A phenylalanine on a helix, surrounded by proline, histidine and leucine side chains, marks the site on this target, a histidine kinase from Bacteroidales (possibly just one domain). The binder is a nanobody, numbered sequentially along its chain. Every structure and binding outcome here comes from a computer model, not from measurement.

Target: MVPFSCRERVQPFCQSDFRAFPANAGQEGTGKPEDKAELALYKAQIDPHFLFNTLNTLYGLVIQKSEKAESAFAQFADMVQYMYTHAKDDTVAVRDEIDYIGHYIDLQSLRLNRHTKVVWECETDDDTLRIPPMLLVTFVENAFKYGASSSKDCTIRIRMEIEEGALRFTTQNGIMKKRHEKEPAVGIENCRARLELLYPGRFTLTAREENSEYELNLTIRLK

Starting nanobody: QVQLVESGGGSVQAGGSLRLSCAASGNTFRILFAGWFRQAPGKEREGVAALTASDGSTYYADSVKGRFTVSLDNAKNTVYLQMNSLKPEDTALYYCAAIVIIRGPNPPDNKVYFYWGQGTQVTVSA

Co-folded model of the target and the binder:
Amino acid sequence: MVPFSCRERVQPFCQSDFRAFPANAGQEGTGKPEDKAELALYKAQIDPHFLFNTLNTLYGLVIQKSEKAESAFAQFADMVQYMYTHAKDDTVAVRDEIDYIGHYIDLQSLRLNRHTKVVWECETDDDTLRIPPMLLVTFVENAFKYGASSSKDCTIRIRMEIEEGALRFTTQNGIMKKRHEKEPAVGIENCRARLELLYPGRFTLTAREENSEYELNLTIRLK
Amino acid sequence: QVQLVESGGGSVQAGGSLRLSCAASGNTFRILFAGWFRQAPGKEREGVAALTASDGSTYYADSVKGRFTVSLDNAKNTVYLQMNSLKPEDTALYYCAAIVIIRGPNPPDNKVYFYWGQGTQVTVSA
């Protein structure tokens, strides 16, 4: 049955509802920020699959006239603007990365059903400390990639703590995806290489797989 | 005032080729990310192919790898989907979606927007 689809995809909904989702503009106006800012999304290395799936989810919310549509678009716009704004920055305040992770989790939760629970806990004594943008979200992406299920009860846990300049970041998820040999090793190896360049001798990154559970632990001395 | 307009759909025999275009009309904008989706009768929408404009990174659904190629012409703000070796299973309504930047009066005023096209039908007969 598809007599509904063409008419329910009327252009006015897509254009008018989505045209003016502003993001917060944390700008560095240097006179040529357009070239770097227009490449912000490109440098973030966020998974194109996530962008693709999120766009599809948002489109569905509009077609269904969901009350969640406006909030979801605002969160997605904020995420993209974060990437756009900070593409040229070597570091951002931890607060900004925390906000990004929160938006990512909220958008992913729109695709989850009742079987996947997400616990996001964050405690910090100084959220103005500096970290490279998009550093932590890669681990969050992996937790969702392998830990979400539409048919089995499961929990994804993400914890972040900062105390006296020490960052501790952990993720924990059940292994819900089949072993297709889509190894996250490439993603984690890239993250380890980046950490070696940025925090030589000042970080630990361990991953453990045991009893169908995956746990990642990252510590960084930020000061 | 950005509109995405698809074209290039139609009917073709299995084994044939089609090239879809998605033109973004309007001014003072640039495509950052674009993708193609399809929906066959009675099935869920699925992503087909996507492209990140900055470095040309692409994504393809397993069902189309090796047969479809996505590309972007930044000068024309047009995204293409070259579809070769078409199969009856490729029959669907194909539509594009994009993340774009619309230029404001000053660089901090540039805005990110999301657009979807209305779709173009592709029909592949055995």
């Amino acid at each position: 049955m598809v007599p509904f689809s063409c008419r329910e995809r009327v252009q006015p909904f897509c254009q008018s509802d989505f045209r003016a989702f502003p993001a917060n503009a944390g700008q560095e106006g240097t006179g040529k920020p357009e070239d770097k800012a227009e490449l912000a999304l490109y440098k973030a290395q966020i998974d194109p699959h996530f962008l693709f799936n999120t766009l599809n989810t948002l489109y569905g919310l509009v077609i269904q006239k969901s009350e969640k549509a406006e909030s979801a678009f605002a969160q997605f716009a904020d995420m993209v603007q974060y990437m756009y704004t900070h593409a040229k920055d070597d570091t951002v305040a931890v607060r900004d990365e925390i906000d990004y992770i929160g938006h990512y989790i909220d958008l992913q939760s729109l695709r989850l059903n009742r079987h996947t629970k997400v616990v996001w806990e964050c405690e910090t004594d100084d959220d103005t400390l500096r970290i490279p943008p998009m550093l932590l979200v890669t681990f969050v992406e992996n937790a969702f990639k392998y830990g979400a299920s539409s048919s089995k009860d499961c929990t994804i846990r993400i914890r972040m703590e900062i105390e006296e300049g020490a960052l501790r970041f952990t993720t924990q998820n059940g292994i819900m995806k089949k072993r297709h040999e889509k190894e996250p090793a490439v993603g984690i190896e890239n993250c380890r290489a980046r950490l070696e360049l940025l925090y030589p001798g000042r970080f630990t990154l361990t991953a453990r797989e045991e009893n169908s559970e995956y746990e990642l632990n990252l510590t960084i001395r930020l000061k | 005032q950005v509109q995405l307009v698809e074209s290039g759909g139609g009917s073709v025999q299995a084994g044939g080729s089609l090239r879809l275009s998605c033109a973004a009309s309007g001014n003072t904008f640039r495509i950052l990310f674009a993708g193609w989706f399809r929906q066959a009768p009675g099935k869920e929408r699925e992503g087909v192919a996507a492209l990140t404009a900055s470095d040309g990174s692409t994504y393809y659904a397993d069902s189309v790898k090796g047969r479809f190629t996505v590309s972007l012409d930044n000068a024309k703000n047009t995204v293409y989907l070259q579809m070769n070796s078409l199969k009856p299973e490729d029959t669907a309504l194909y539509y594009c979606a994009a993340i774009v930047i619309i230029r404001g009066p000053n660089p901090p005023d540039n805005k990110v927007y999301f657009y979807w096209g209305q779709g173009t039908q592709v029909t592949v007969s055995a």

That phenylalanine is target Phe52, initially touched by binder Phe33, Phe37, Ala50 and Tyr59. Each mutant is built on the running best and compared with it.

## Mutant 1: Phe33Tyr

Phe33Tyr, in CDR1, is predicted to impair binding. The phenylalanine rests against target Pro48, Leu51, Phe52 and Leu55, while the mutant cannot be placed reliably. An added hydroxyl probably suits these greasy surroundings poorly.

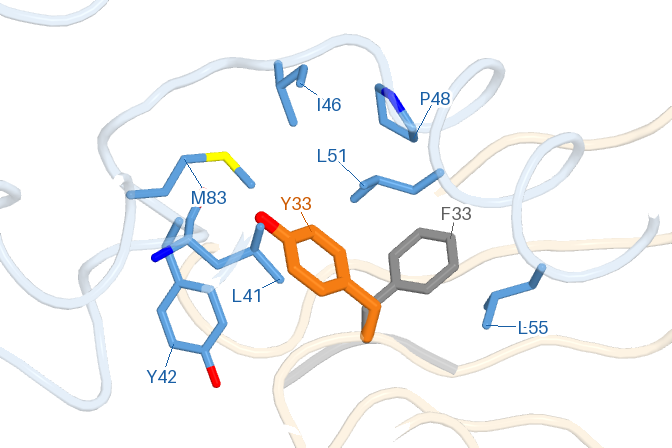
Phe33Tyr overlaid on the earlier pose near target Pro48, Leu51 and Leu55, with the old side chain gray, the new one orange and target residues blue. The close-ups each come from a single predicted structure, whose polar contacts are dashed; the text counts only contacts that most of the models share.

## Mutant 2: Phe33Met and Ala53Val

Phe33Met with Ala53Val, in CDR2, leaves predicted binding about the same. Methionine keeps target Pro48, Leu51 and Phe52 but loses Leu55, and neither residue at binder position 53 makes a steady contact. A flexible hydrophobe seems tolerable at 33, at least in this pairing. Neither edit is kept.

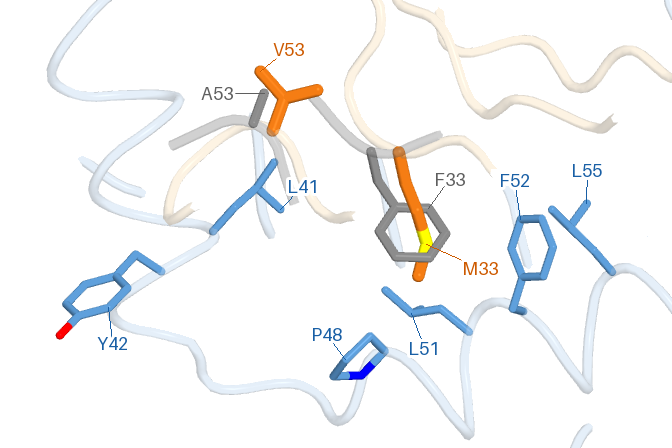
Phe33Met and Ala53Val, with target Pro48, Leu51, Phe52 and Leu55.

## Mutant 3: Thr52Asn

The CDR2 mutant Thr52Asn ranks far worse. Threonine only grazes target Pro48, and asparagine yields no dependable pose. A polar amide may be unwelcome here, but so slight a contact does not explain so large a drop.

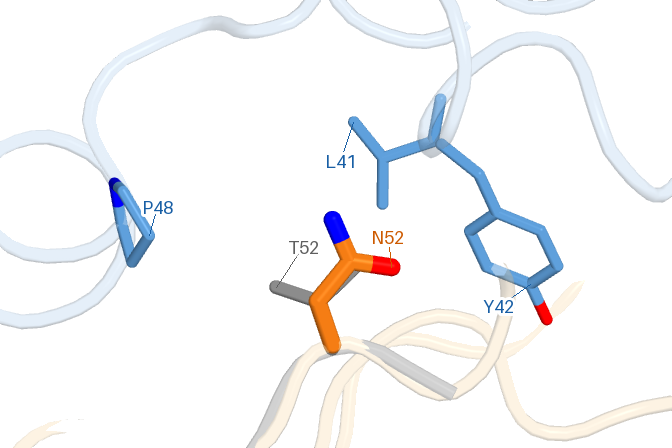
Thr52Asn overlaid on the earlier pose, with target Leu41, Tyr42 and Pro48.

## Mutant 4: Asn110Arg

Asn110Arg, in CDR3, is a poorer predicted binder. Asparagine lies against target Tyr84 and hydrogen-bonds to it; with arginine, the pose is uncertain. The longer, charged side chain may not reproduce that arrangement. The starting design remains the running best.

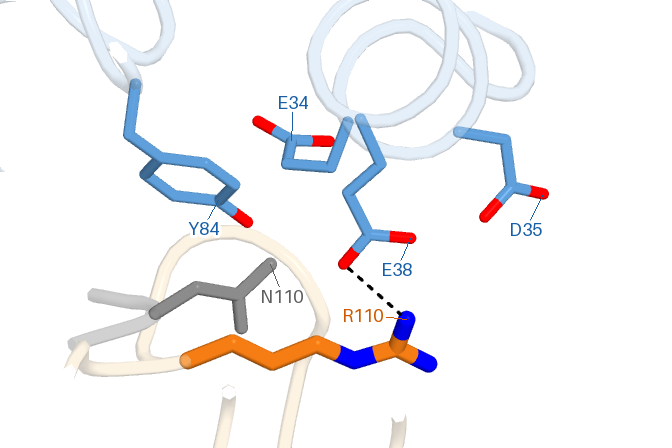
Asn110Arg, with target Glu34, Asp35, Glu38 and Tyr84.

## Mutant 5: Tyr113Asp

Tyr113Asp, in CDR3, is predicted to improve binding and becomes the running best. Tyrosine leans on target Arg19 and Ala20, whereas aspartate has no steady partner. The binder shifts: its Ile99 reaches target Leu51, its Asp55 meets Lys43, and its Val112 backbone hydrogen-bonds to Gln81, although its Leu32 leaves Leu41. The benefit may come from this repositioning.

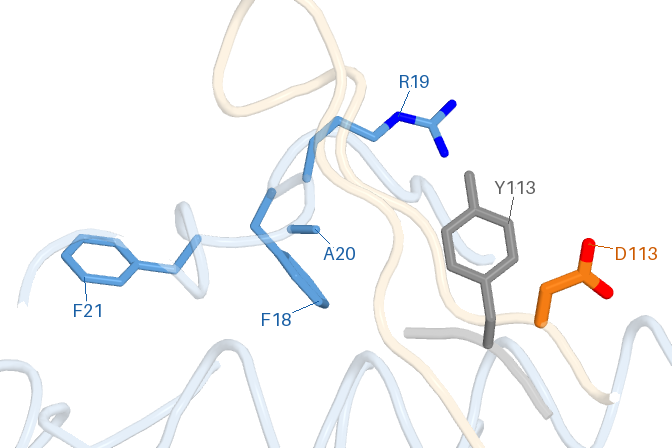
Tyr113Asp, with target Phe18, Arg19, Ala20 and Phe21.

## Mutant 6: Tyr59Ile

Tyr59Ile, in the binder's CDR2, ranks better and is carried forward. In the running best, tyrosine touches target Pro48 and His49; isoleucine keeps both and adds Phe52. A compact, branched hydrophobe appears to fit this helix well. As the pose adjusts, binder Leu32 gains target Tyr84, while contacts with target Tyr42 and Lys43 disappear.

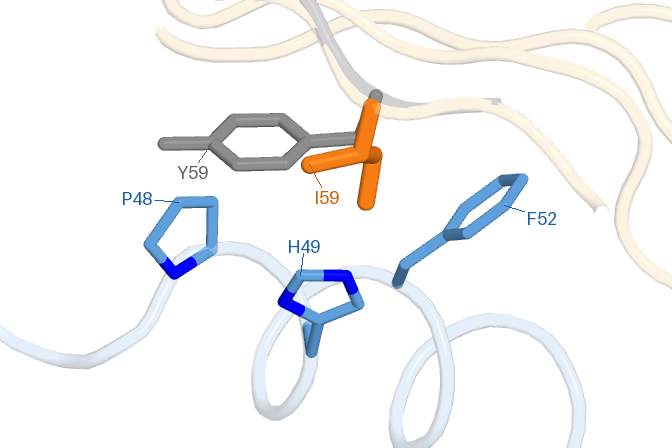
Tyr59Ile, with the old binder overlaid on the new pose beside target Pro48, His49 and Phe52.

## Mutant 7: Ile59Ser

Ile59Ser is a much poorer predicted binder. Isoleucine covers target Pro48, His49 and Phe52, but the serine mutant has no reliable pose. Serine is probably too small and polar to cover that surface, and isoleucine stays.

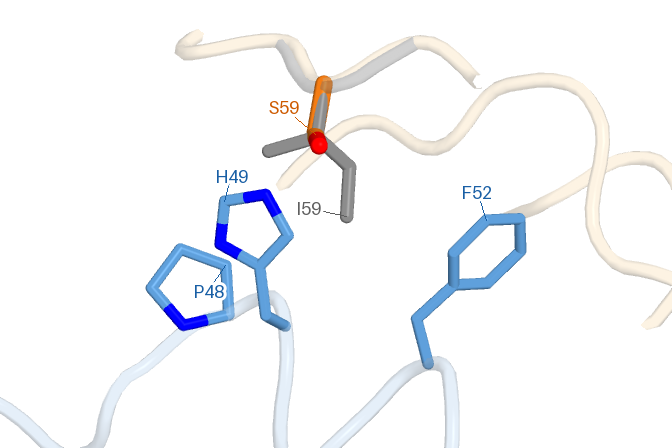
Ile59Ser overlaid on the earlier pose, with target Pro48, His49 and Phe52.

## Mutant 8: Asn110Tyr

Asn110Tyr ranks about level with the running best. By now the asparagine side chain merely brushes target Gln81. Tyrosine sits against target Phe21 and forms a backbone-to-backbone hydrogen bond with Arg19, while binder Pro105 and Lys111 reach target Phe18. These new contacts bring no predicted gain, and the edit is dropped.

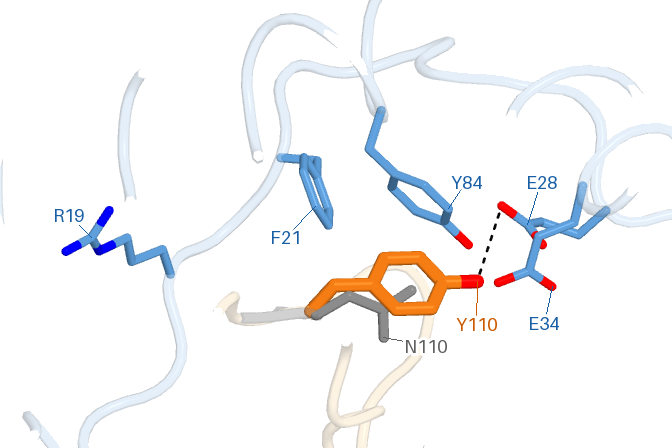
Asn110Tyr, with the old binder overlaid on the new pose near target Arg19, Phe21 and Tyr84.

## Mutant 9: Phe114Trp

Phe114Trp, in CDR3, is predicted to impair binding sharply. Phenylalanine nestles among target Leu55, Leu58, Phe73, Phe76 and Ala77, and the tryptophan mutant cannot be positioned with confidence. The larger double ring probably overfills this hydrophobic pocket.

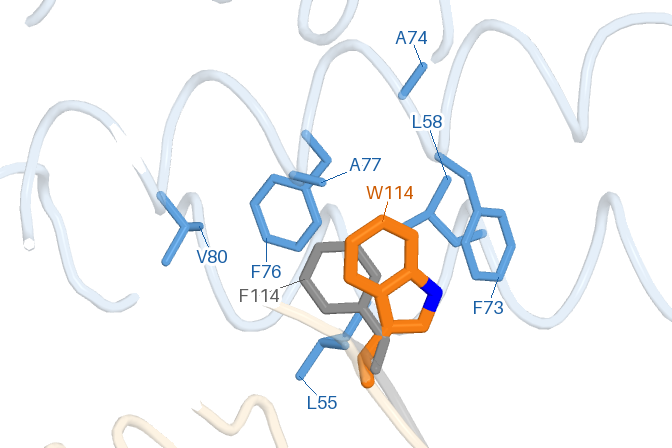
Phe114Trp overlaid on the earlier pose, with target Leu55, Leu58, Phe73, Phe76 and Ala77.

## Mutant 10: Arg30Glu and Thr52Tyr

Arg30Glu, in CDR1, together with Thr52Tyr gives a better predicted binder, and both edits enter the running best. Binder position 30 hydrogen-bonds to target Tyr84 with either charge. Where threonine only skims target Pro48, tyrosine lies against Gln45, Pro48, Leu51 and Met83 and hydrogen-bonds to the Ile46 backbone. Its ring and hydroxyl plausibly suit this meeting of loop and helices in a way asparagine cannot, but neither edit is tested alone, so the credit cannot be assigned.

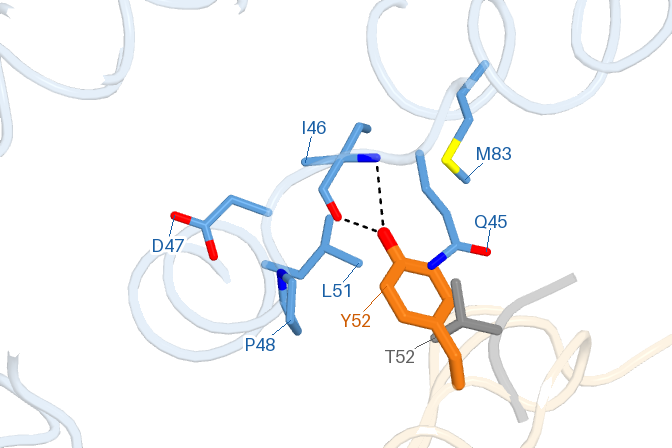
Thr52Tyr, with target Gln45, Ile46, Pro48, Leu51 and Met83.

## Mutant 11: Glu30Tyr and Ile59Ala

Glu30Tyr with Ile59Ala ranks worse. Tyrosine preserves the hydrogen bond to target Tyr84 and also packs against it, though binder Leu32 loses that residue. Alanine retains target Pro48 and His49 but no longer reaches Phe52. Too little bulk at 59 would agree with the serine result, though either edit could be responsible.

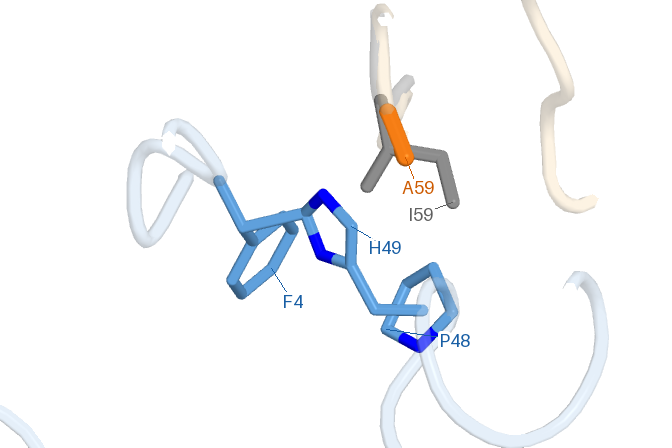
Ile59Ala, with the old binder overlaid on the new pose near target Phe4, Pro48 and His49.

## Mutant 12: Ala50His

Ala50His, in CDR2, is predicted to impair binding greatly. Both side chains touch target Phe52, but with histidine the neighbours lose contacts: binder Phe33 with target Pro48, binder Tyr52 with Gln45, and binder Ile59 with Phe52. The ring seems to wedge apart a region where a methyl group fits.

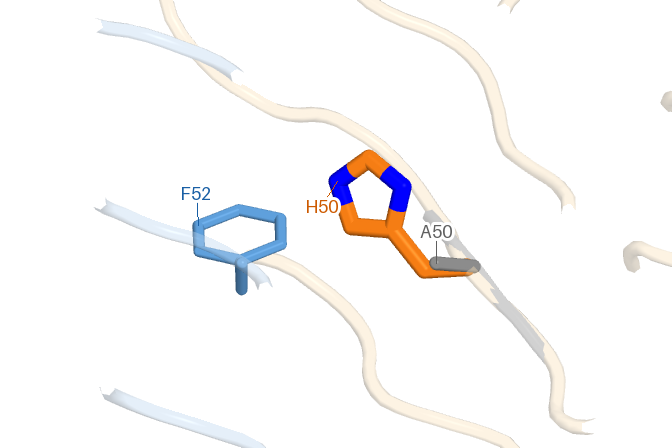
Ala50His, with the old binder overlaid on the new pose beside target Phe52.

## Mutant 13: Phe33Leu and Ile59Thr

Combining Phe33Leu and Ile59Thr makes a poorer predicted binder. Leucine loses target Leu55, and threonine loses target Phe52. Methionine at 33 also loses Leu55 without a net penalty, which hints that position 59 matters more here, though the edits are not separated.

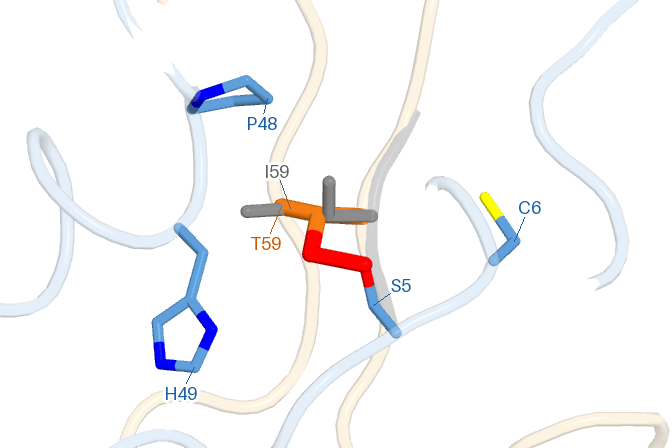
Ile59Thr, with the old binder overlaid on the new pose near target Pro48 and His49.

## Mutant 14: Phe114Tyr

Phe114Tyr ranks worse. Tyrosine holds target Leu58 and Phe73 but gives up Leu55, Phe76 and Ala77, and the binder's Val112 backbone loses its hydrogen bond to target Gln81. As with tryptophan, the pocket appears to resist a ring larger or more polar than phenylalanine's.

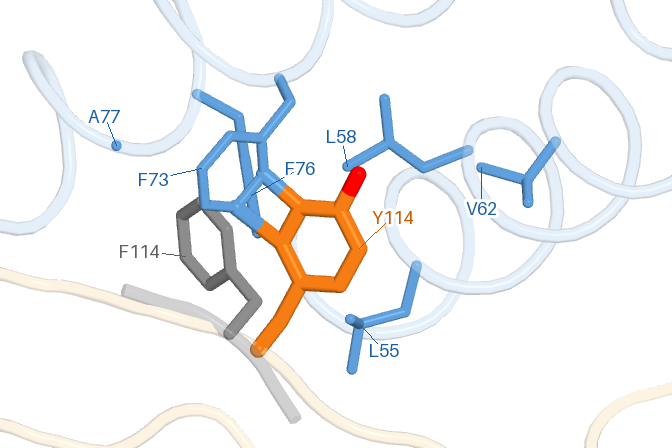
Phe114Tyr, with target Leu55, Leu58, Phe73, Phe76 and Ala77.

## What the target wants

Mutant 10 is the overall best, carrying Arg30Glu, Thr52Tyr, Tyr59Ile and Tyr113Asp. It ranks far better than the start, and its modelled interface is confident.

Final nanobody: QVQLVESGGGSVQAGGSLRLSCAASGNTFEILFAGWFRQAPGKEREGVAALYASDGSTIYADSVKGRFTVSLDNAKNTVYLQMNSLKPEDTALYYCAAIVIIRGPNPPDNKVDFYWGQGTQVTVSA

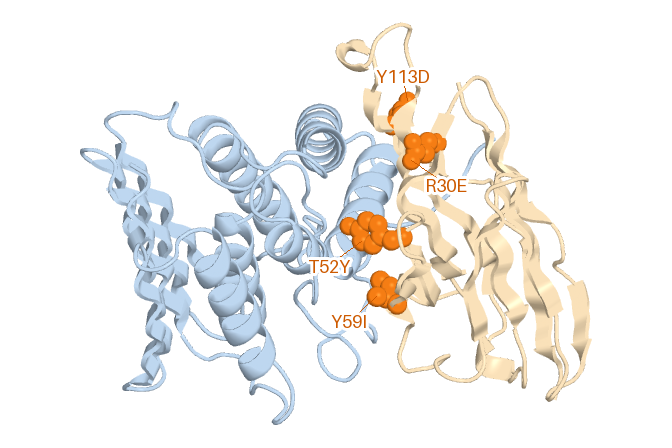
The whole final complex, with the target pale blue, the binder pale orange and the changed side chains as orange spheres.

The predictions favor close hydrophobic packing in two areas. Around target Pro48 and Phe52, they favor phenylalanine or perhaps methionine at binder position 33, a small residue at 50 and isoleucine at 59. In the pocket lined by target Leu55, Leu58, Phe73 and Phe76, they favor phenylalanine at binder position 114, with Ile99, Val112 and Trp116 packing nearby.

At the edges, they favor binder Tyr52 paired with Glu30, which hydrogen-bond to the target's Ile46 backbone and Tyr84 respectively, and aspartate over tyrosine at 113. They disfavor a hydroxyl on the binder's ring at 33 or 114, extra bulk at 50 or 114, asparagine at 52, arginine at 110 in the starting design, and small or polar residues at 59.